# Variants of a minibinder against thioredoxin

The target is thioredoxin from Cyanobacteriota.

Target sequence: MSASTFPQGRPAFEQLKSDSNKLILVEVSAPHCSSCDTLRPILHQLATEQNGNFDLVEIDMTEEPDLAIDLGIRSVPTVVLFKDGQLLEKIVGLKPKKLYIETIQKWVR

Starting binder sequence: NNHFKFTPRQRREFRRVWRESKREFAREAARRRRAGDPGFHEDRDYGKMVRRFFREMRERGVIDPDFRVN

Structure prediction before any mutation:
Amino acid sequence: MSASTFPQGRPAFEQLKSDSNKLILVEVSAPHCSSCDTLRPILHQLATEQNGNFDLVEIDMTEEPDLAIDLGIRSVPTVVLFKDGQLLEKIVGLKPKKLYIETIQKWVR
Amino acid sequence: NNHFKFTPRQRREFRRVWRESKREFAREAARRRRAGDPGFHEDRDYGKMVRRFFREMRERGVIDPDFRVN
């Protein structure tokens, strides 16, 4: 059982889209993915530090394969940025924290 | 080309095999815990099951052969 303090799964993603026009970061992962395990605390930290500039939702593609397909995922981890019902870009693979910060700041405004 | 395809049949097979893999692992884990098997490391062995699952899905053509879990 995966414990997380952030919303998980398609229902949470759909609810965030319907409730807000705020930037949404969708982290797509799988169990026992070492890069995913490294990335997750980084994204959790950013979600806390950014004072609500974006919402984070976590998707386990083994439990939600249809959503991973809908988002065009070809590998995990992948972070998908979404705003106003539109997919803005995807960050494929584990990247330095600075890249996630810069990408988030690009779309917050 | 880089397009990831996942037909309805492939989606159903993915979900079915994943469910079966989890059930099989749970049964094996319970058995090895009861036996006190010193070689059983549940987290490590779960990881082996996950890796095997993705390998099988790629080999059977259920998911993109280039799909990667890193």

All structures and binding outcomes described here are computational predictions, and none comes from an assay.

## 1. F6M

With the loop mutation F6M, the modelled complex seems about as tightly bound as the starting one. A flexible thioether replaces an aromatic ring, but neither binder can be placed reliably on the target, so contacts cannot be compared. The starting design is retained.

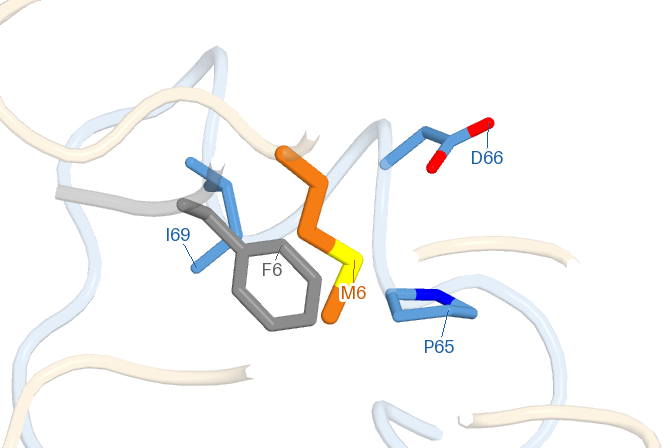
Binder mutation F6M is drawn near target P65, D66 and I69, with the old side chain gray, the new one orange and target residues blue. These views use one predicted model apiece and draw its polar contacts as dashes; the text counts only contacts that most of the models share.

## 2. F53Q and F67L

The binder carrying F53Q in helix 2 and F67L in the C-terminal loop is predicted to underperform the starting design. Two aromatic rings are lost together, and with no dependable model of either complex, the decline cannot be assigned to one. Neither mutation is kept.

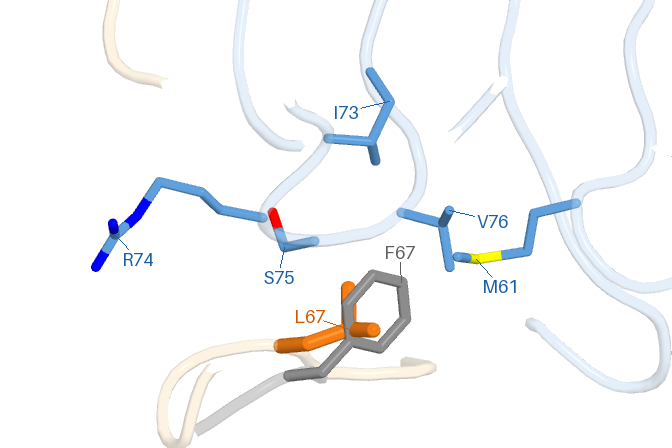
Binder mutation F67L is shown with target M61, I73, R74, S75 and V76.

## 3. R68E

If the binder acquires R68E, the complex is expected to be about as stable as before. The starting design has no well-defined placement, whereas the variant's loop residue E68 forms backbone-to-backbone hydrogen bonds with target R74 and V76. These bring no clear advantage, and the mutation is set aside.

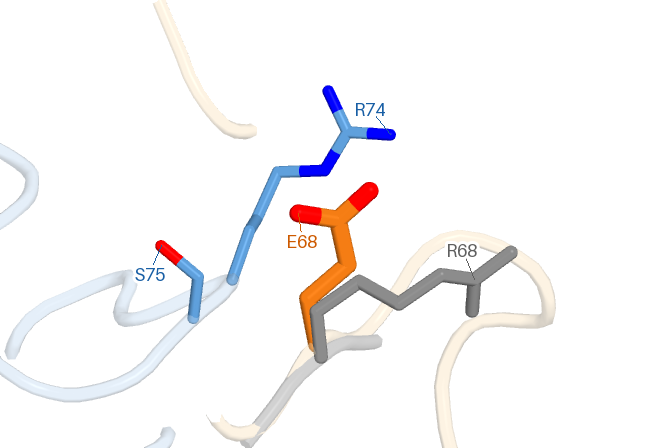
Binder mutation R68E is shown with target R74 and S75.

## 4. D64P

With D64P, the modelled complex seems more tightly bound than the starting one. The binder's previously uncertain placement is now defined, with its loop residue P64 resting against target R74. Proline restricts the backbone and may hold the C-terminal loop in a shape suited to the target. D64P is carried forward.

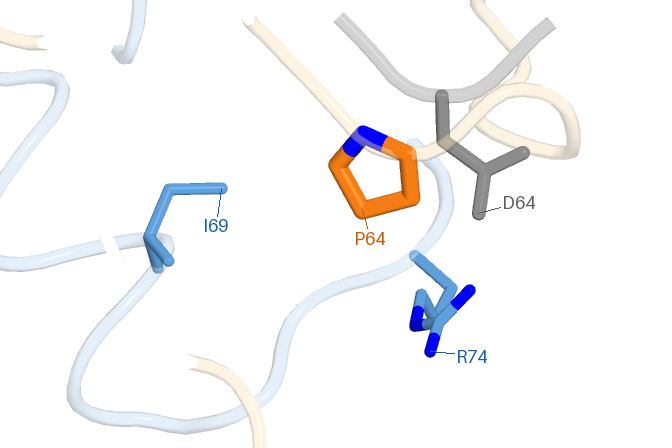
Binder mutation D64P is shown with target I69 and R74.

## 5. F67Y

The binder carrying F67Y is predicted to fall far short of the best design so far. Its original loop residue F67 lies against target M61, I73, R74 and S75, but the tyrosine variant has no reliable binding mode. The added hydroxyl may be too bulky or too costly to bury here, and F67 stays.

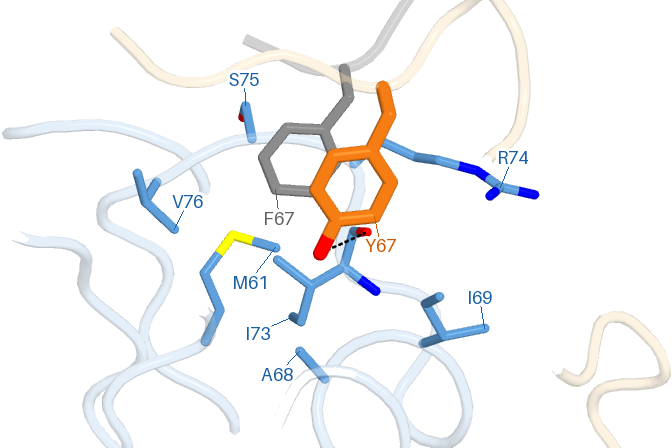
Binder mutation F67Y is shown among target residues including M61, I73, R74 and S75.

## 6. N1W

If the binder acquires N1W, the complex is expected to remain about as stable. Asparagine and tryptophan alike only graze target K90, so the large ring apparently finds little surface to cover at the binder's N-terminus. The mutation is not kept.

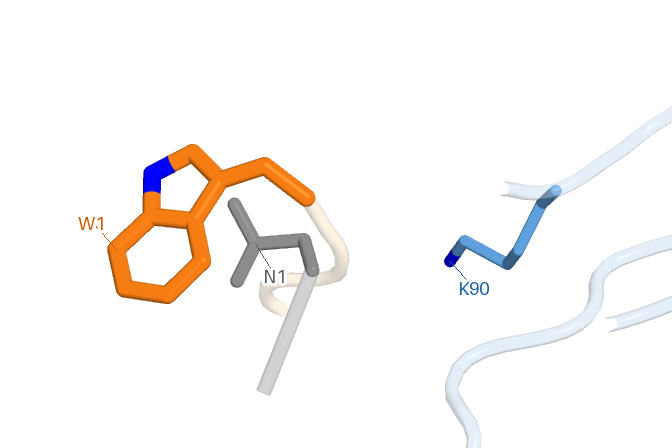
Binder mutation N1W is shown with target K90.

## 7. F4R and F54I

With F4R and F54I, the modelled complex seems far more loosely bound. In the best design so far, loop residue F4 touches target I69, and F54 in helix 2 covers target A30, M61 and T62. The variant cannot be positioned with confidence. Charge at a nonpolar contact, a smaller side chain in the helix, or both may be responsible. Both phenylalanines stay.

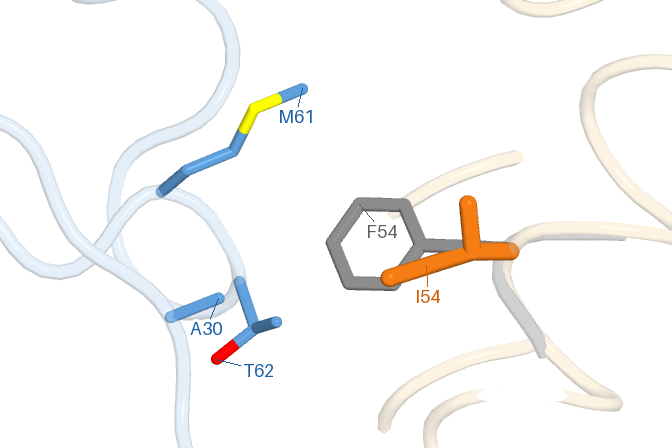
Binder mutation F54I is shown with target A30, M61 and T62, with the variant superimposed on the earlier design's pose.

## 8. F67V and R68E

The binder carrying F67V and R68E is predicted to bind far less well than the best design so far. Beforehand, binder F67 sits against target M61, I73, R74 and S75, and binder R68 pairs its backbone with target R74 and V76. Afterward, the placement is uncertain. R68E alone is neutral in the starting design, so loss of the ring is the likelier cause, though it is not isolated. Neither mutation is kept.

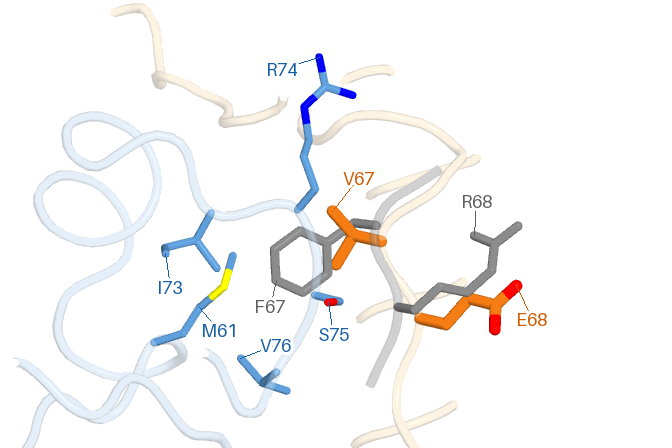
Binder mutations F67V and R68E are shown with target M61, I73, R74, S75 and V76, with the variant superimposed on the earlier design's pose.

## 9. D66S and F67V

If the binder acquires D66S and F67V, the complex is expected to be much less stable. The loop gives up both the F67 ring and the carboxylate that forms a salt bridge with target R74, and no trustworthy arrangement emerges. F67V is again suspect, although the lost charge may contribute. Both mutations are discarded.

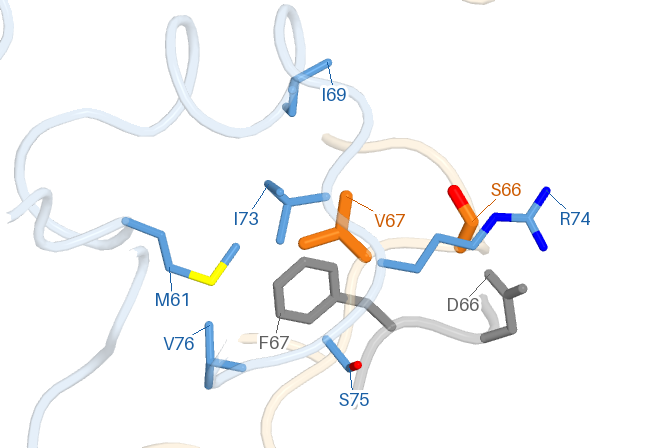
Binder mutations D66S and F67V are shown among target residues including M61, I73, R74 and S75.

## 10. F6M

With F6M, now in the presence of D64P, the modelled complex seems far more tightly bound. Binder F6 contacts target P65, D66 and I69, while M6 keeps only P65 and D66. Elsewhere, binder P64 reaches target I69 and binder V69 reaches target A30. Binder R15 loses its salt bridge with target D66, and binder W18 its hydrogen bond to target E63.

Flexible methionine may let the binder settle more favorably, although these exchanges do not explain the size of the gain. The neutral result in variant 1 suggests that the benefit depends on binder P64. F6M is carried forward.

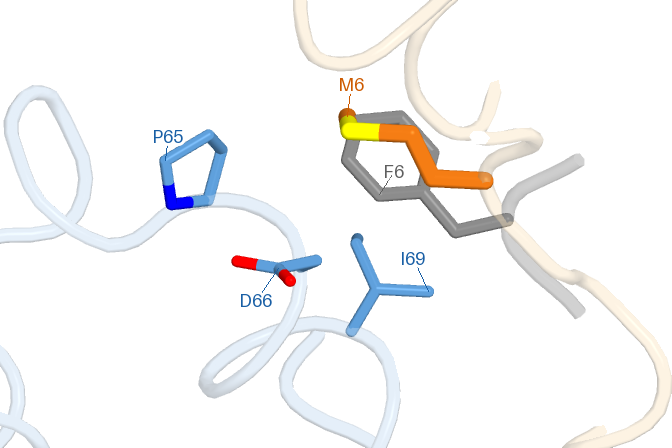
Binder mutation F6M is shown with target P65, D66 and I69.

## 11. M6N and N70L

The binder carrying the loop mutations M6N and N70L is predicted to roughly match the best design so far. Binder N6 touches target I69 instead of P65 and D66. Binder L70 keeps backbone pairing with target S35 and V76, but trades other hydrogen bonds, including that to target S34, for packing against target S75 and V76. Binder R11 also shifts its salt bridge from target D66 to D70. Gains and losses may cancel, and neither mutation is kept.

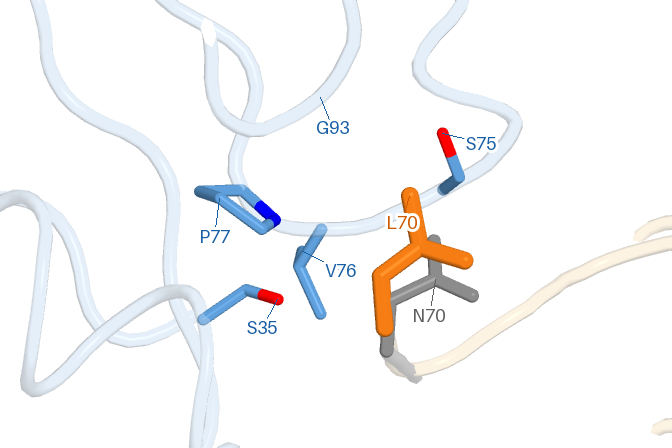
Binder mutation N70L is shown among target residues including S35, S75 and V76.

## 12. F14S and D43L

If the binder acquires F14S and D43L, the complex is expected to be far less stable. Binder F14 in helix 1 covers target M61, T62 and P65, and binder D43 in helix 2 hydrogen-bonds to target H32. The variant has no dependable placement. Serine lacks the ring's bulk and leucine the carboxylate's polarity, so either could be responsible. Both are dropped.

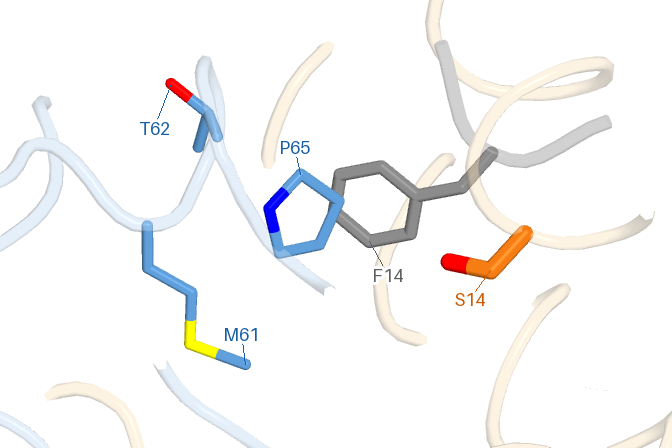
Binder mutation F14S is shown with target M61, T62 and P65.

## 13. F14M

With F14M, the modelled complex seems much more loosely bound. Methionine still reaches target M61 and P65 but misses T62, and binder V69 loses target A30. New contacts from binder M6, W18 and V50 do not compensate. Hydrophobicity alone appears insufficient to replace the flat ring, and F14 stays.

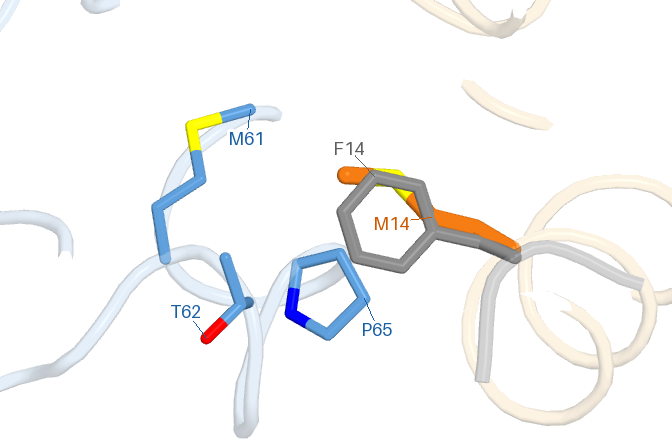
Binder mutation F14M is shown with target M61, T62 and P65.

## 14. R11A and Y46E

The binder carrying R11A and Y46E is predicted to outperform the best design so far. In helix 1, A11 still touches target D66, while the salt bridge to that residue passes from binder R11 to R15. In helix 2, E46 keeps the tyrosine's contact with target H32 and adds a hydrogen bond, as binder D43 loses its backbone bond to the same histidine. Either rearrangement could underlie the gain, and both mutations are carried forward.

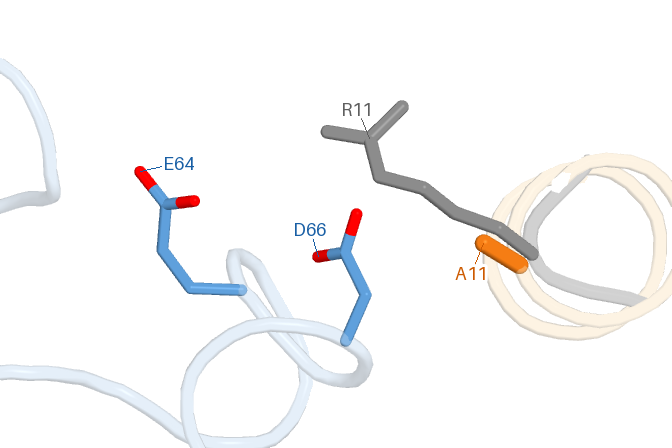
Binder mutation R11A is shown with target E64 and D66.

## 15. F14Y

If the binder acquires F14Y, the complex is expected to be much less stable. Tyrosine still lies against target T62 and P65, but a hydrogen bond to the backbone of target M61 replaces packing on that residue. Binder A11, W18 and N70 lose contacts with target D66, P31 and S34, respectively. Accommodating the hydroxyl may shift the wider interface, and F14 is retained.

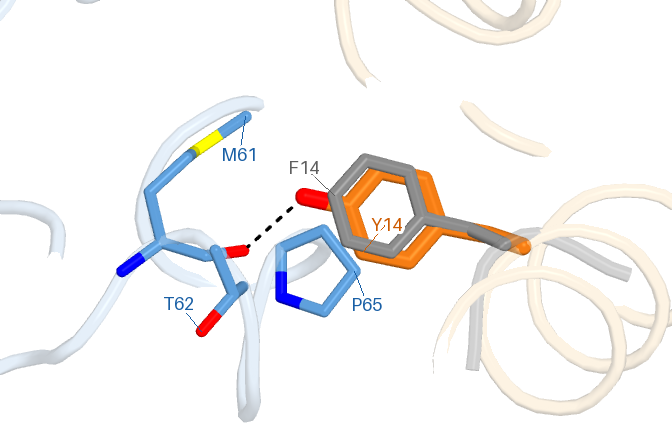
Binder mutation F14Y is shown with target M61, T62 and P65.

## 16. F14S

With F14S alone, the modelled complex seems far more loosely bound. Serine loses target M61 and T62 and only brushes P65, and binder M6 no longer reaches target I69. Despite new contacts from binder W18, V50 and F53, the small polar residue probably leaves this site underfilled. The mutation is discarded.

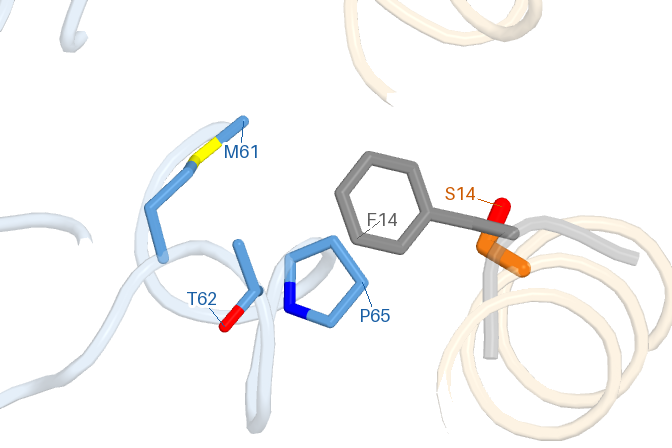
Binder mutation F14S is shown with target M61, T62 and P65.

## 17. M6Q

The binder carrying M6Q is predicted to underperform the best design so far. Glutamine preserves packing against target P65 and I69 but exchanges packing on target D66 for a hydrogen bond to its backbone. That bond may not repay the cost of removing water from the amide. M6 stays.

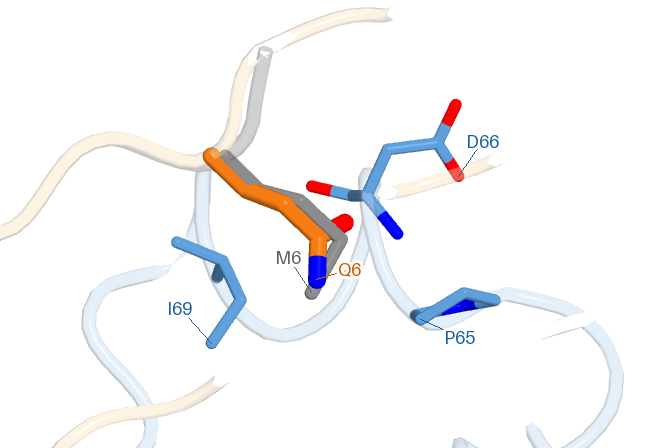
Binder mutation M6Q is shown with target P65, D66 and I69.

## 18. E46N

If the binder acquires E46N, the complex is expected to be about as stable as before. The shorter asparagine loses the hydrogen bond to target H32 and scarcely reaches it. That bond therefore appears dispensable, which cautions against crediting it with the gain in variant 14. E46 is retained.

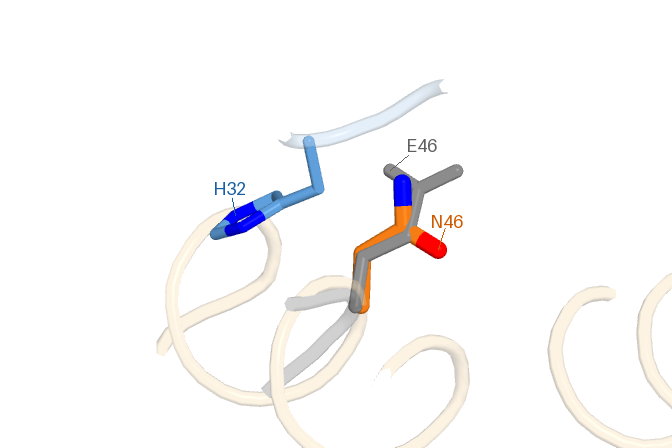
Binder mutation E46N is shown with target H32.

## 19. F67R

With F67R, the modelled complex seems far more loosely bound. Packing against target M61, I73, R74 and S75 gives way to a positive charge near target R74, and the binder sits differently on the target. Lost nonpolar contact and charge repulsion probably both contribute. The mutation is not kept.

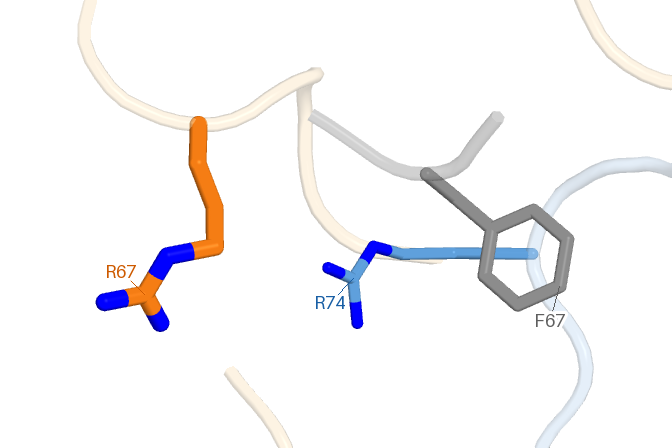
Binder mutation F67R is shown with target R74, with the previous binder superimposed on the new pose.

## The best design and what the predictions favor

The best design overall carries F6M, R11A, Y46E and D64P. It is predicted to bind far better than the starting design, through a confidently modelled interface.

Final binder sequence: NNHFKMTPRQAREFRRVWRESKREFAREAARRRRAGDPGFHEDRDEGKMVRRFFREMRERGVIPPDFRVN

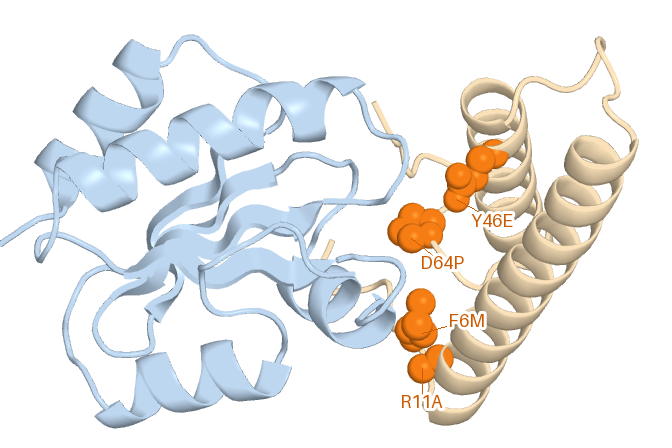
The whole final complex is shown with the target pale blue, the binder pale orange and side chains that differ from the start as orange spheres.

The predictions favor a cluster of phenylalanines around target M61. Binder F14 also covers target T62 and P65, and binder F67 meets target I73, R74 and S75. Binder F54 completes the cluster, though its role is tested only in a double mutation. Around this core, the models prefer proline at binder position 64, against target I69 and R74, combined with methionine at position 6, against target P65, D66 and I69.

Polar contacts border the core. The backbone of binder positions 68 and 70 pairs with target R74, V76, S34 and S35, and much of this pairing can survive side-chain changes. Binder R15, K22 and D66 form salt bridges with target D66, E63 and R74, respectively, though none is mutated alone. Binder position 1 accepts a large ring, position 46 accepts glutamate or asparagine, and alanine suffices at position 11.

The predictions argue against glutamine at binder position 6 and, most strongly, against replacing binder F14 or F67. Every replacement tried at those two positions, alone or paired, lowers predicted binding, even the addition of a single hydroxyl.